# Designing a minibinder against Bartonella henselae RNA pyrophosphohydrolase

The target is RNA pyrophosphohydrolase from Bartonella henselae.

Target sequence: MDAVVNLTTLPYRRSVGILVFNHEGKVWVGRRLMVCIHEDTKIYHRWQLPQGGIDENEEPLDAARRELYEETGIRSIELIKEAKYWFHYDFPQEIVGSVLGSKYRGQIQKWFAFQFTGELSEIKINPPPDGHKAEFDQWKWVDLETLPSIVISFKKHVYMKIVNEFRGSFKGL

Starting binder sequence: MTRDEAKEIVLEIVDIYEQALDVHLSEEDTRFAERLIDDLAAGDIDEEELRRRIADMFRRDFFGLDR

Computed backbone of the complex, before any changes:
């Protein structure tokens, strides 16, 4: 019987996650930049939705708009839906619970869906705008339902919940 | 094993940590990881020891050891 989750008192890191729908109802994903990759190797499931931490005294919606802009340059957006609940995931067990351990046991995330209303030229990832560090090295539009199959395995279950929450949220143009 | 095989093993483990912690390695830590590729390929360490050293690298730099 596998250990489910370390029963430590470690908190979850508060963060936001962002879905951006285009006019076809597809969702923006970025491929995480990996500094030590010198040439292409096997795909490591490095695709993800934009996400980032919530700053001190920052409202989750404000954090979502800020993180999206900082990582992708996207700011021409209209809010479609805010998820009813926060979603969480634990870090892989090998990271959690050491004496020198993680500050956090995982992340707890508030999710927002936006409609992209801008031109594709607004999207800037490498480099992103205003001197921010690059997060992604590629981006693409994908079907919402494919998200759990392209992310790293320990995020799969939270991405399945995201798909369930936002399925049907895009109504067309 | 070949260096290319060792590289894929090391990078997969590093990718897990980077994605879990939502961080990117520093240039200094990147050089350390590249040394681990060489050590693994040469047989100087095995995968169990590799995982321990990668975990220690992330604990040292990202898990909030007293600084």

Every structure here is computed, and every outcome comes from comparing predicted interfaces rather than from measurement.

## 1. L65V

Binder L65 sits in a loop and has no steady contact with the target. What happens when it becomes the smaller valine?

Result: The replacement is predicted to be harmless, and the starting design remains the best design so far. V65 finds no lasting partner either, which probably explains the indifference.

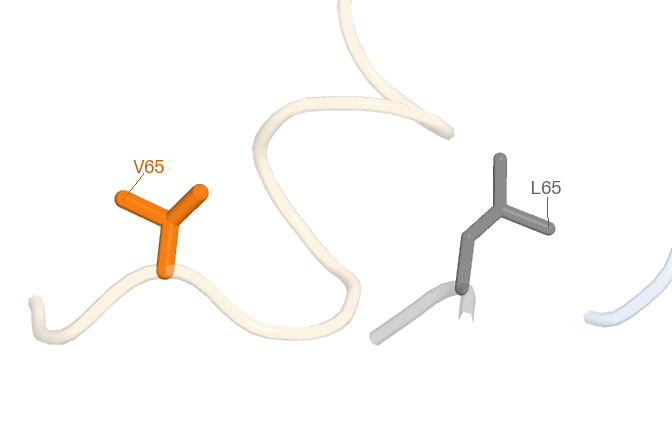
L65V, with the old binder laid onto the new pose, the old side chain gray and the new one orange; target residues, blue in close-ups, are too distant to appear here. Here and below, any dashes link polar atoms that lie close in one sampled model; the discussion ignores those that don't recur across predictions.

## 2. D15N and Y17R

In binder helix 1, D15 rests against target M34 and R46, and Y17 against target I95. What follows from neutralizing the first with D15N and charging the second with Y17R?

Result: The pair is predicted to be harmless but brings no gain, so it is set aside. N15 lies against target I43 and R46, while R17 keeps I95 and hydrogen-bonds to target S98. Binder A20 and L21 lose contact with target F154 and F91, respectively, perhaps offsetting that bond.

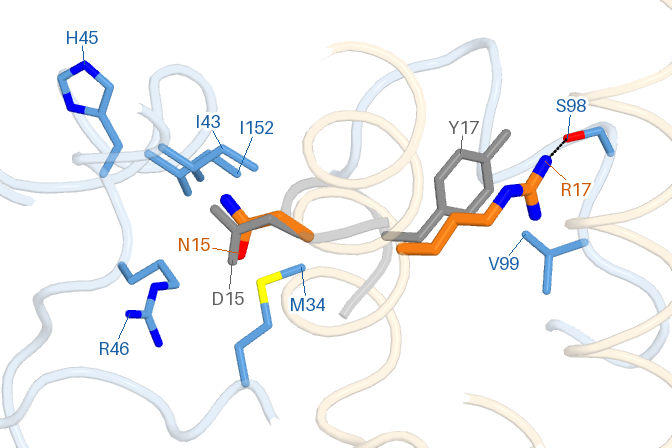
D15N and Y17R among target M34, I43, H45, R46, S98 and V99.

## 3. D15N and F63L

This mutant pairs D15N, beside target M34 and R46, with F63L in a binder loop, where the ring lies against target G101 and S102. How does this combination fare?

Result: It is predicted to be helpful and becomes the best design so far. N15 touches target M34 and I43 and hydrogen-bonds to the backbone of H45, while L63 only grazes target V99, L100 and G101. An amide can donate a hydrogen bond where a carboxylate cannot, which may suit this target loop. Neither replacement is tested alone, so the credit belongs to the pair.

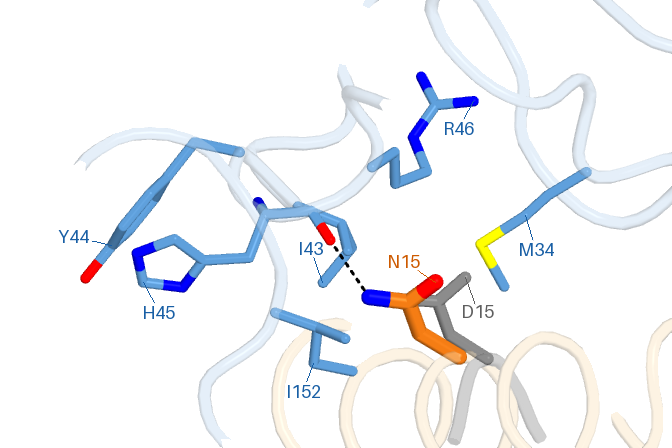
D15N beside target M34, I43, Y44, H45, R46 and I152.

## 4. Y17R

Binder Y17, in helix 1, leans on target I95. What does arginine do there as the only replacement?

Result: The prediction is a harmless swap, and tyrosine stays. R17 still touches I95, suggesting that arginine's long hydrocarbon stem can stand in for the ring.

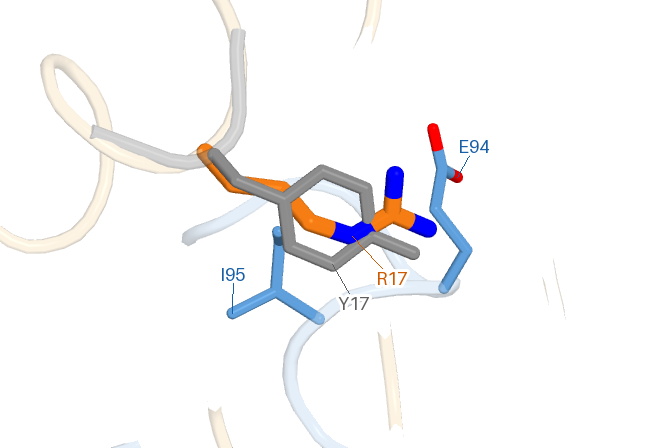
Y17R next to target E94 and I95.

## 5. V14I and F62Y

Binder V14 in helix 1 touches target M34, and F62 in helix 3 brushes target L100. Does it matter if V14I adds a carbon and F62Y a hydroxyl?

Result: Together they are predicted to be harmless, and neither is kept. I14 meets the same methionine, and Y62 has no steady partner, so the added atoms seem to find little to do.

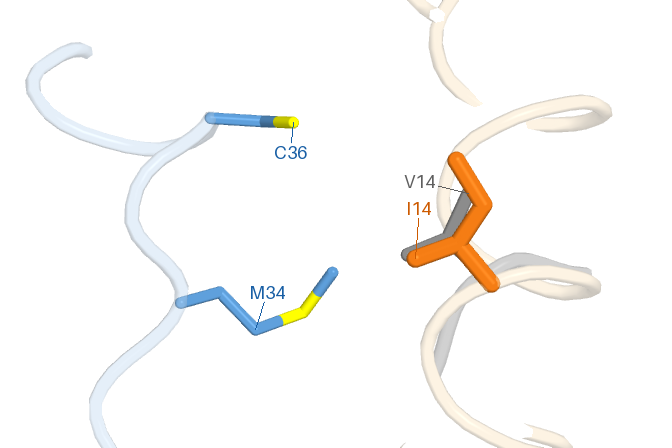
V14I with target M34 and C36.

## 6. A20G

The methyl group of binder A20, in helix 1, sits against target F154. What if glycine takes its place?

Result: Removing the methyl is predicted to be harmless, though alanine is retained. G20 only skims target F91, I95 and F154. Binder Y17 gains hydrogen bonds to target S98 and the E94 backbone, which may compensate.

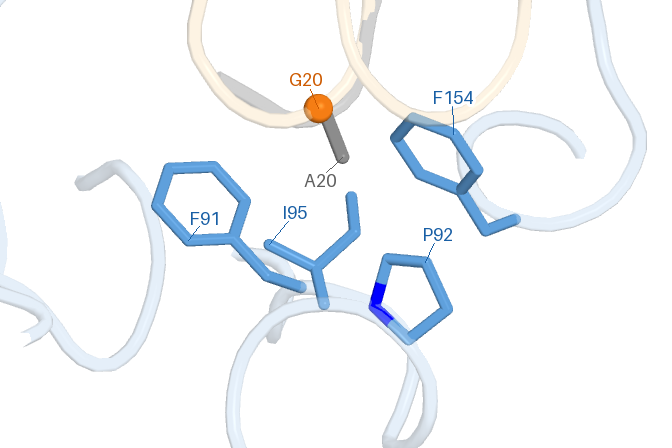
A20G facing target F91, P92, I95 and F154.

## 7. N15E and G64D

Binder N15 touches target M34 and I43 and bonds to the H45 backbone, whereas G64, in a binder loop, has no regular partner. How does the target receive the acids introduced by N15E and G64D?

Result: This mutant is predicted to be harmful and is dropped, despite salt bridges from E15 to target R32 and from D64 to target K103. E15 lies against target I43 and R46 but gives up M34 and the backbone bond. That loss may outweigh charge pairing, although replacing a flexible glycine could also contribute.

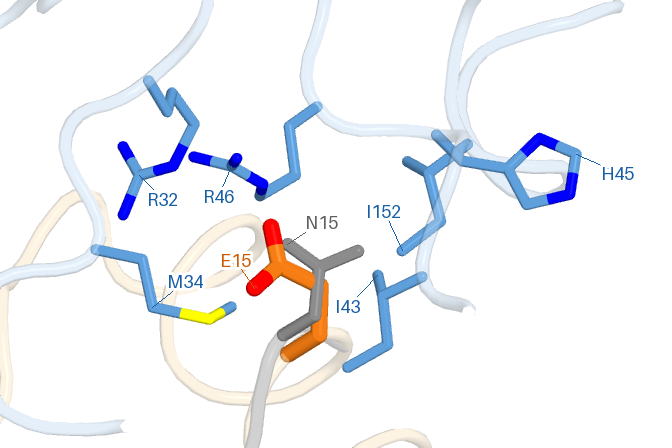
N15E amid target R32, M34, I43, H45, R46 and I152.

## 8. R59F

In binder helix 3, R59 lies against target V99. What comes of trading its flexible, charged chain for an aromatic ring?

Result: The trade is predicted to be harmful, so arginine stays. F59 touches target S98, L100, G101 and S102 instead of V99. Elsewhere, binder L11 loses target I37 and binder V14 loses target M34. The ring may shift the binder at the expense of helix 1.

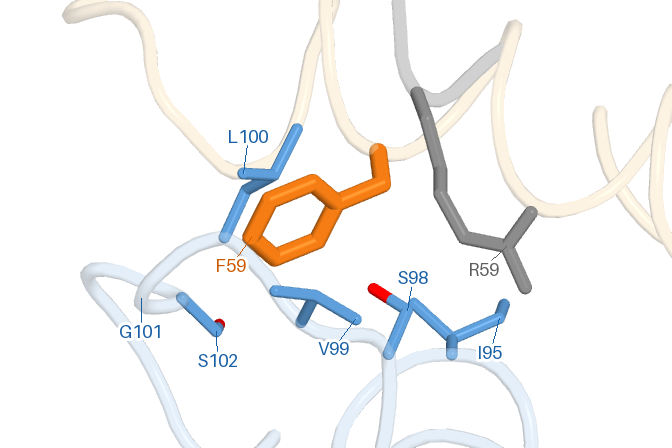
R59F beside target I95 and the stretch from S98 to S102.

## 9. Q19V

Binder Q19 reaches from helix 1 to target R32, I152 and F154, and hydrogen-bonds to the H45 backbone. How does valine do in these partly hydrophobic surroundings?

Result: Valine is predicted to be harmful and is not adopted. It keeps I152 and F154 but loses R32 and the backbone bond, and the contacts of binder L11 rearrange. The site seems to need glutamine's reach and polar tip; valine's lower helix propensity may add to the cost.

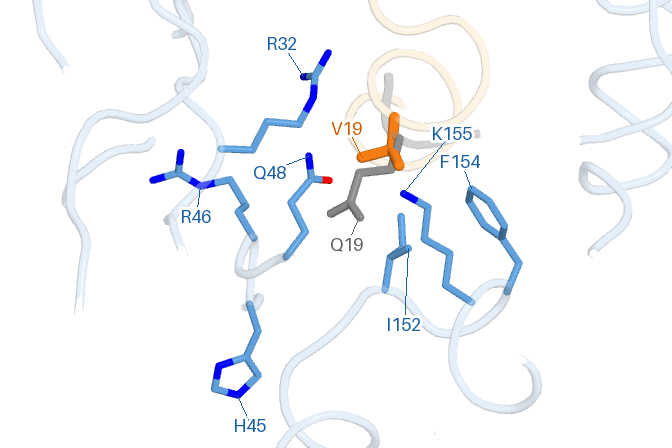
Q19V among target R32, H45, R46, Q48, I152, F154 and K155.

## 10. L63Q

In its binder loop, L63 makes only glancing contact with target V99, L100 and G101. Does a polar glutamine change anything?

Result: Very little changes, as the replacement is predicted to be harmless; leucine remains. Q63 brushes V99 and G101, suggesting that so light a contact does not require a hydrophobic side chain.

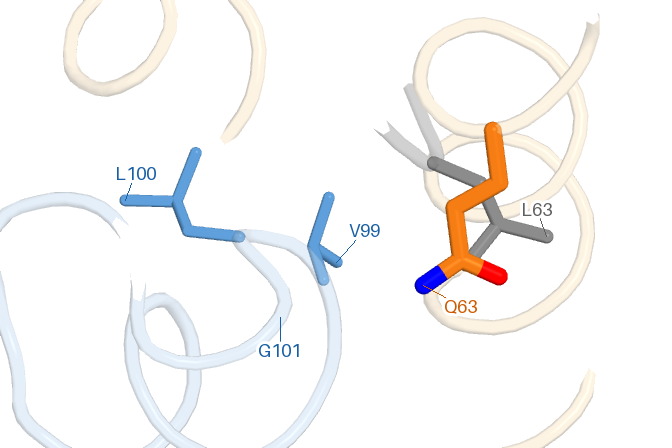
L63Q near target V99, L100 and G101.

## 11. N15S and D22A

Binder N15 contacts target M34, I43 and the H45 backbone. Binder D22, in the loop after helix 1, forms salt bridges with target R13 and R32 but also sits near the like-charged E135. What is the balance when N15S and D22A shorten both?

Result: On balance the mutant is predicted to be harmful, and it is discarded. S15 keeps only M34, A22 scarcely reaches R32, and binder H24 loses its hydrogen bond to target E135. The lost polar contacts probably outweigh any relief from repulsion, though the effects of the replacements cannot be separated.

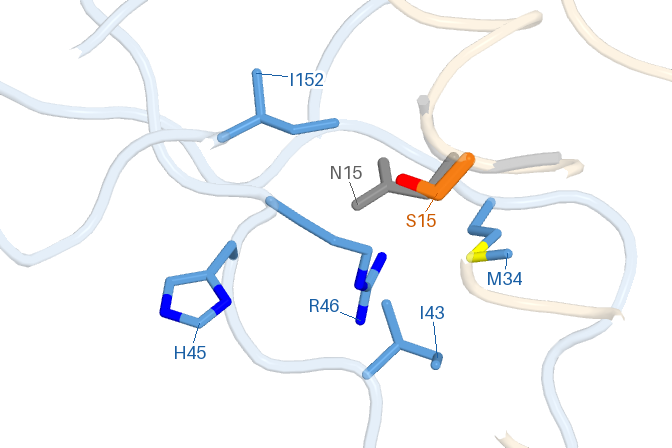
N15S with target M34, I43, H45, R46 and I152.

## 12. A33I

Binder A33, in helix 2, makes no consistent contact with the target. What does the bulkier isoleucine do here?

Result: Isoleucine is predicted to be helpful, and this mutant is now the best design so far. I33 lightly touches target C36 and may extend the hydrophobic surface facing that loop, but such a faint contact does not fully explain the gain.

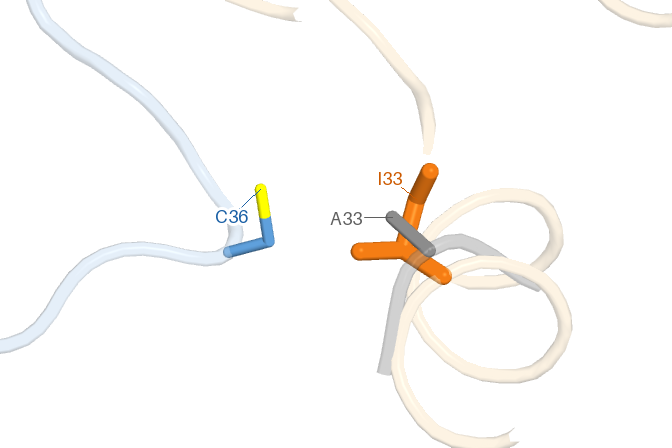
A33I and target C36.

## 13. I37V and D61N

Neither binder I37 in helix 2 nor binder D61 in helix 3 has a steady target partner. What happens when I37V trims one and D61N neutralizes the other?

Result: The predicted effect is harmless, and neither replacement is carried forward. Both positions remain without lasting contact, which likely explains why.

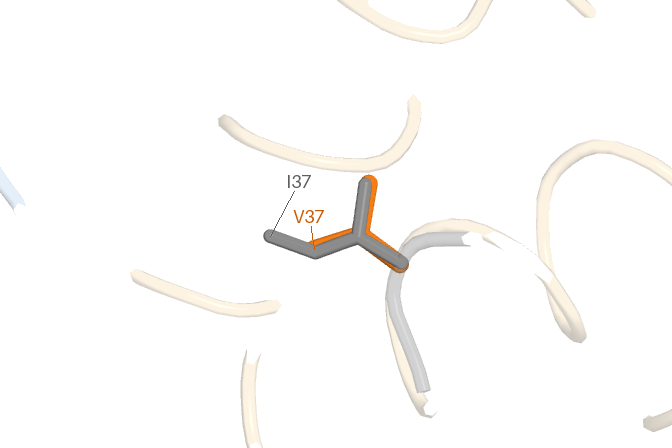
Binder I37V, with no target residue near enough to draw.

## 14. K7Q and D66N

Binder K7, in helix 1, grazes target H38 and T41, while D66, in a binder loop, forms a salt bridge with target K103. What follows when K7Q and D66N exchange both charges for amides?

Result: The pair is predicted to be slightly helpful and is kept in the best design so far. Q7 hydrogen-bonds to target T41, and N66 has no steady contact. The new bond may be worth more than a salt bridge from the binder's tail, but neither replacement is isolated.

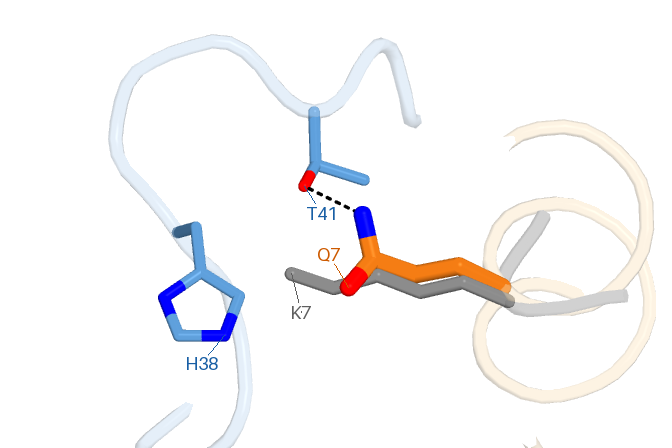
K7Q beside target H38 and T41.

## What this target wants from a binder

The overall best design carries K7Q, D15N, A33I, F63L and D66N. It is predicted to be far better than the start, with moderate confidence in the modelled interface.

Final binder sequence: MTRDEAQEIVLEIVNIYEQALDVHLSEEDTRFIERLIDDLAAGDIDEEELRRRIADMFRRDFLGLNR

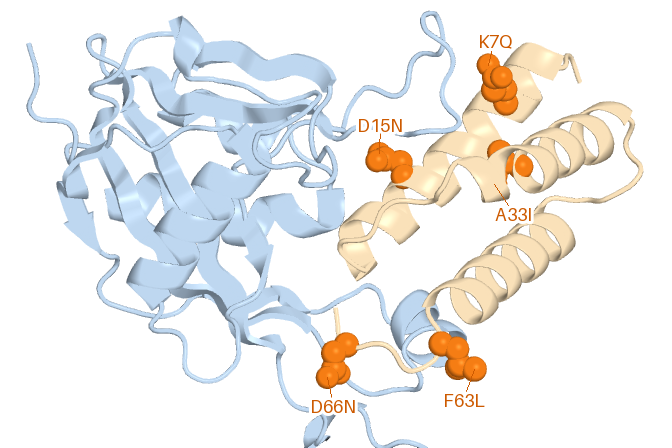
The whole final complex, with the target pale blue, the binder pale orange and side chains that differ from the start as orange spheres.

The predictions favor an interface carried by binder helix 1 and the loop after it. Binder L11 and V14 offer hydrophobic surface to the target loop spanning M34 to I43, where I33 from helix 2 also settles against target C36 in the final model. Binder I16, Y17, A20 and L21 cover the patch around target I95, V99, I152 and F154.

Among polar groups, the predictions favor amides at binder positions 15 and 19, both bonding to the target H45 backbone, with the clearest evidence for Q19. Paired replacements more tentatively support an acid at 22, facing target R13 and R32, and glutamine at 7, facing target T41. Binder H24 and E34 bond to target E135 and H38, respectively, but are untested.

The predictions argue against valine at binder position 19, phenylalanine at 59, acids at 15 and 64 together, and shortening 15 and 22 together. Positions 17, 20, 63 and 65 tolerate the replacements tried. Overall, they favor preserving the contacts of helix 1 over adding salt bridges or aromatic surface at its expense.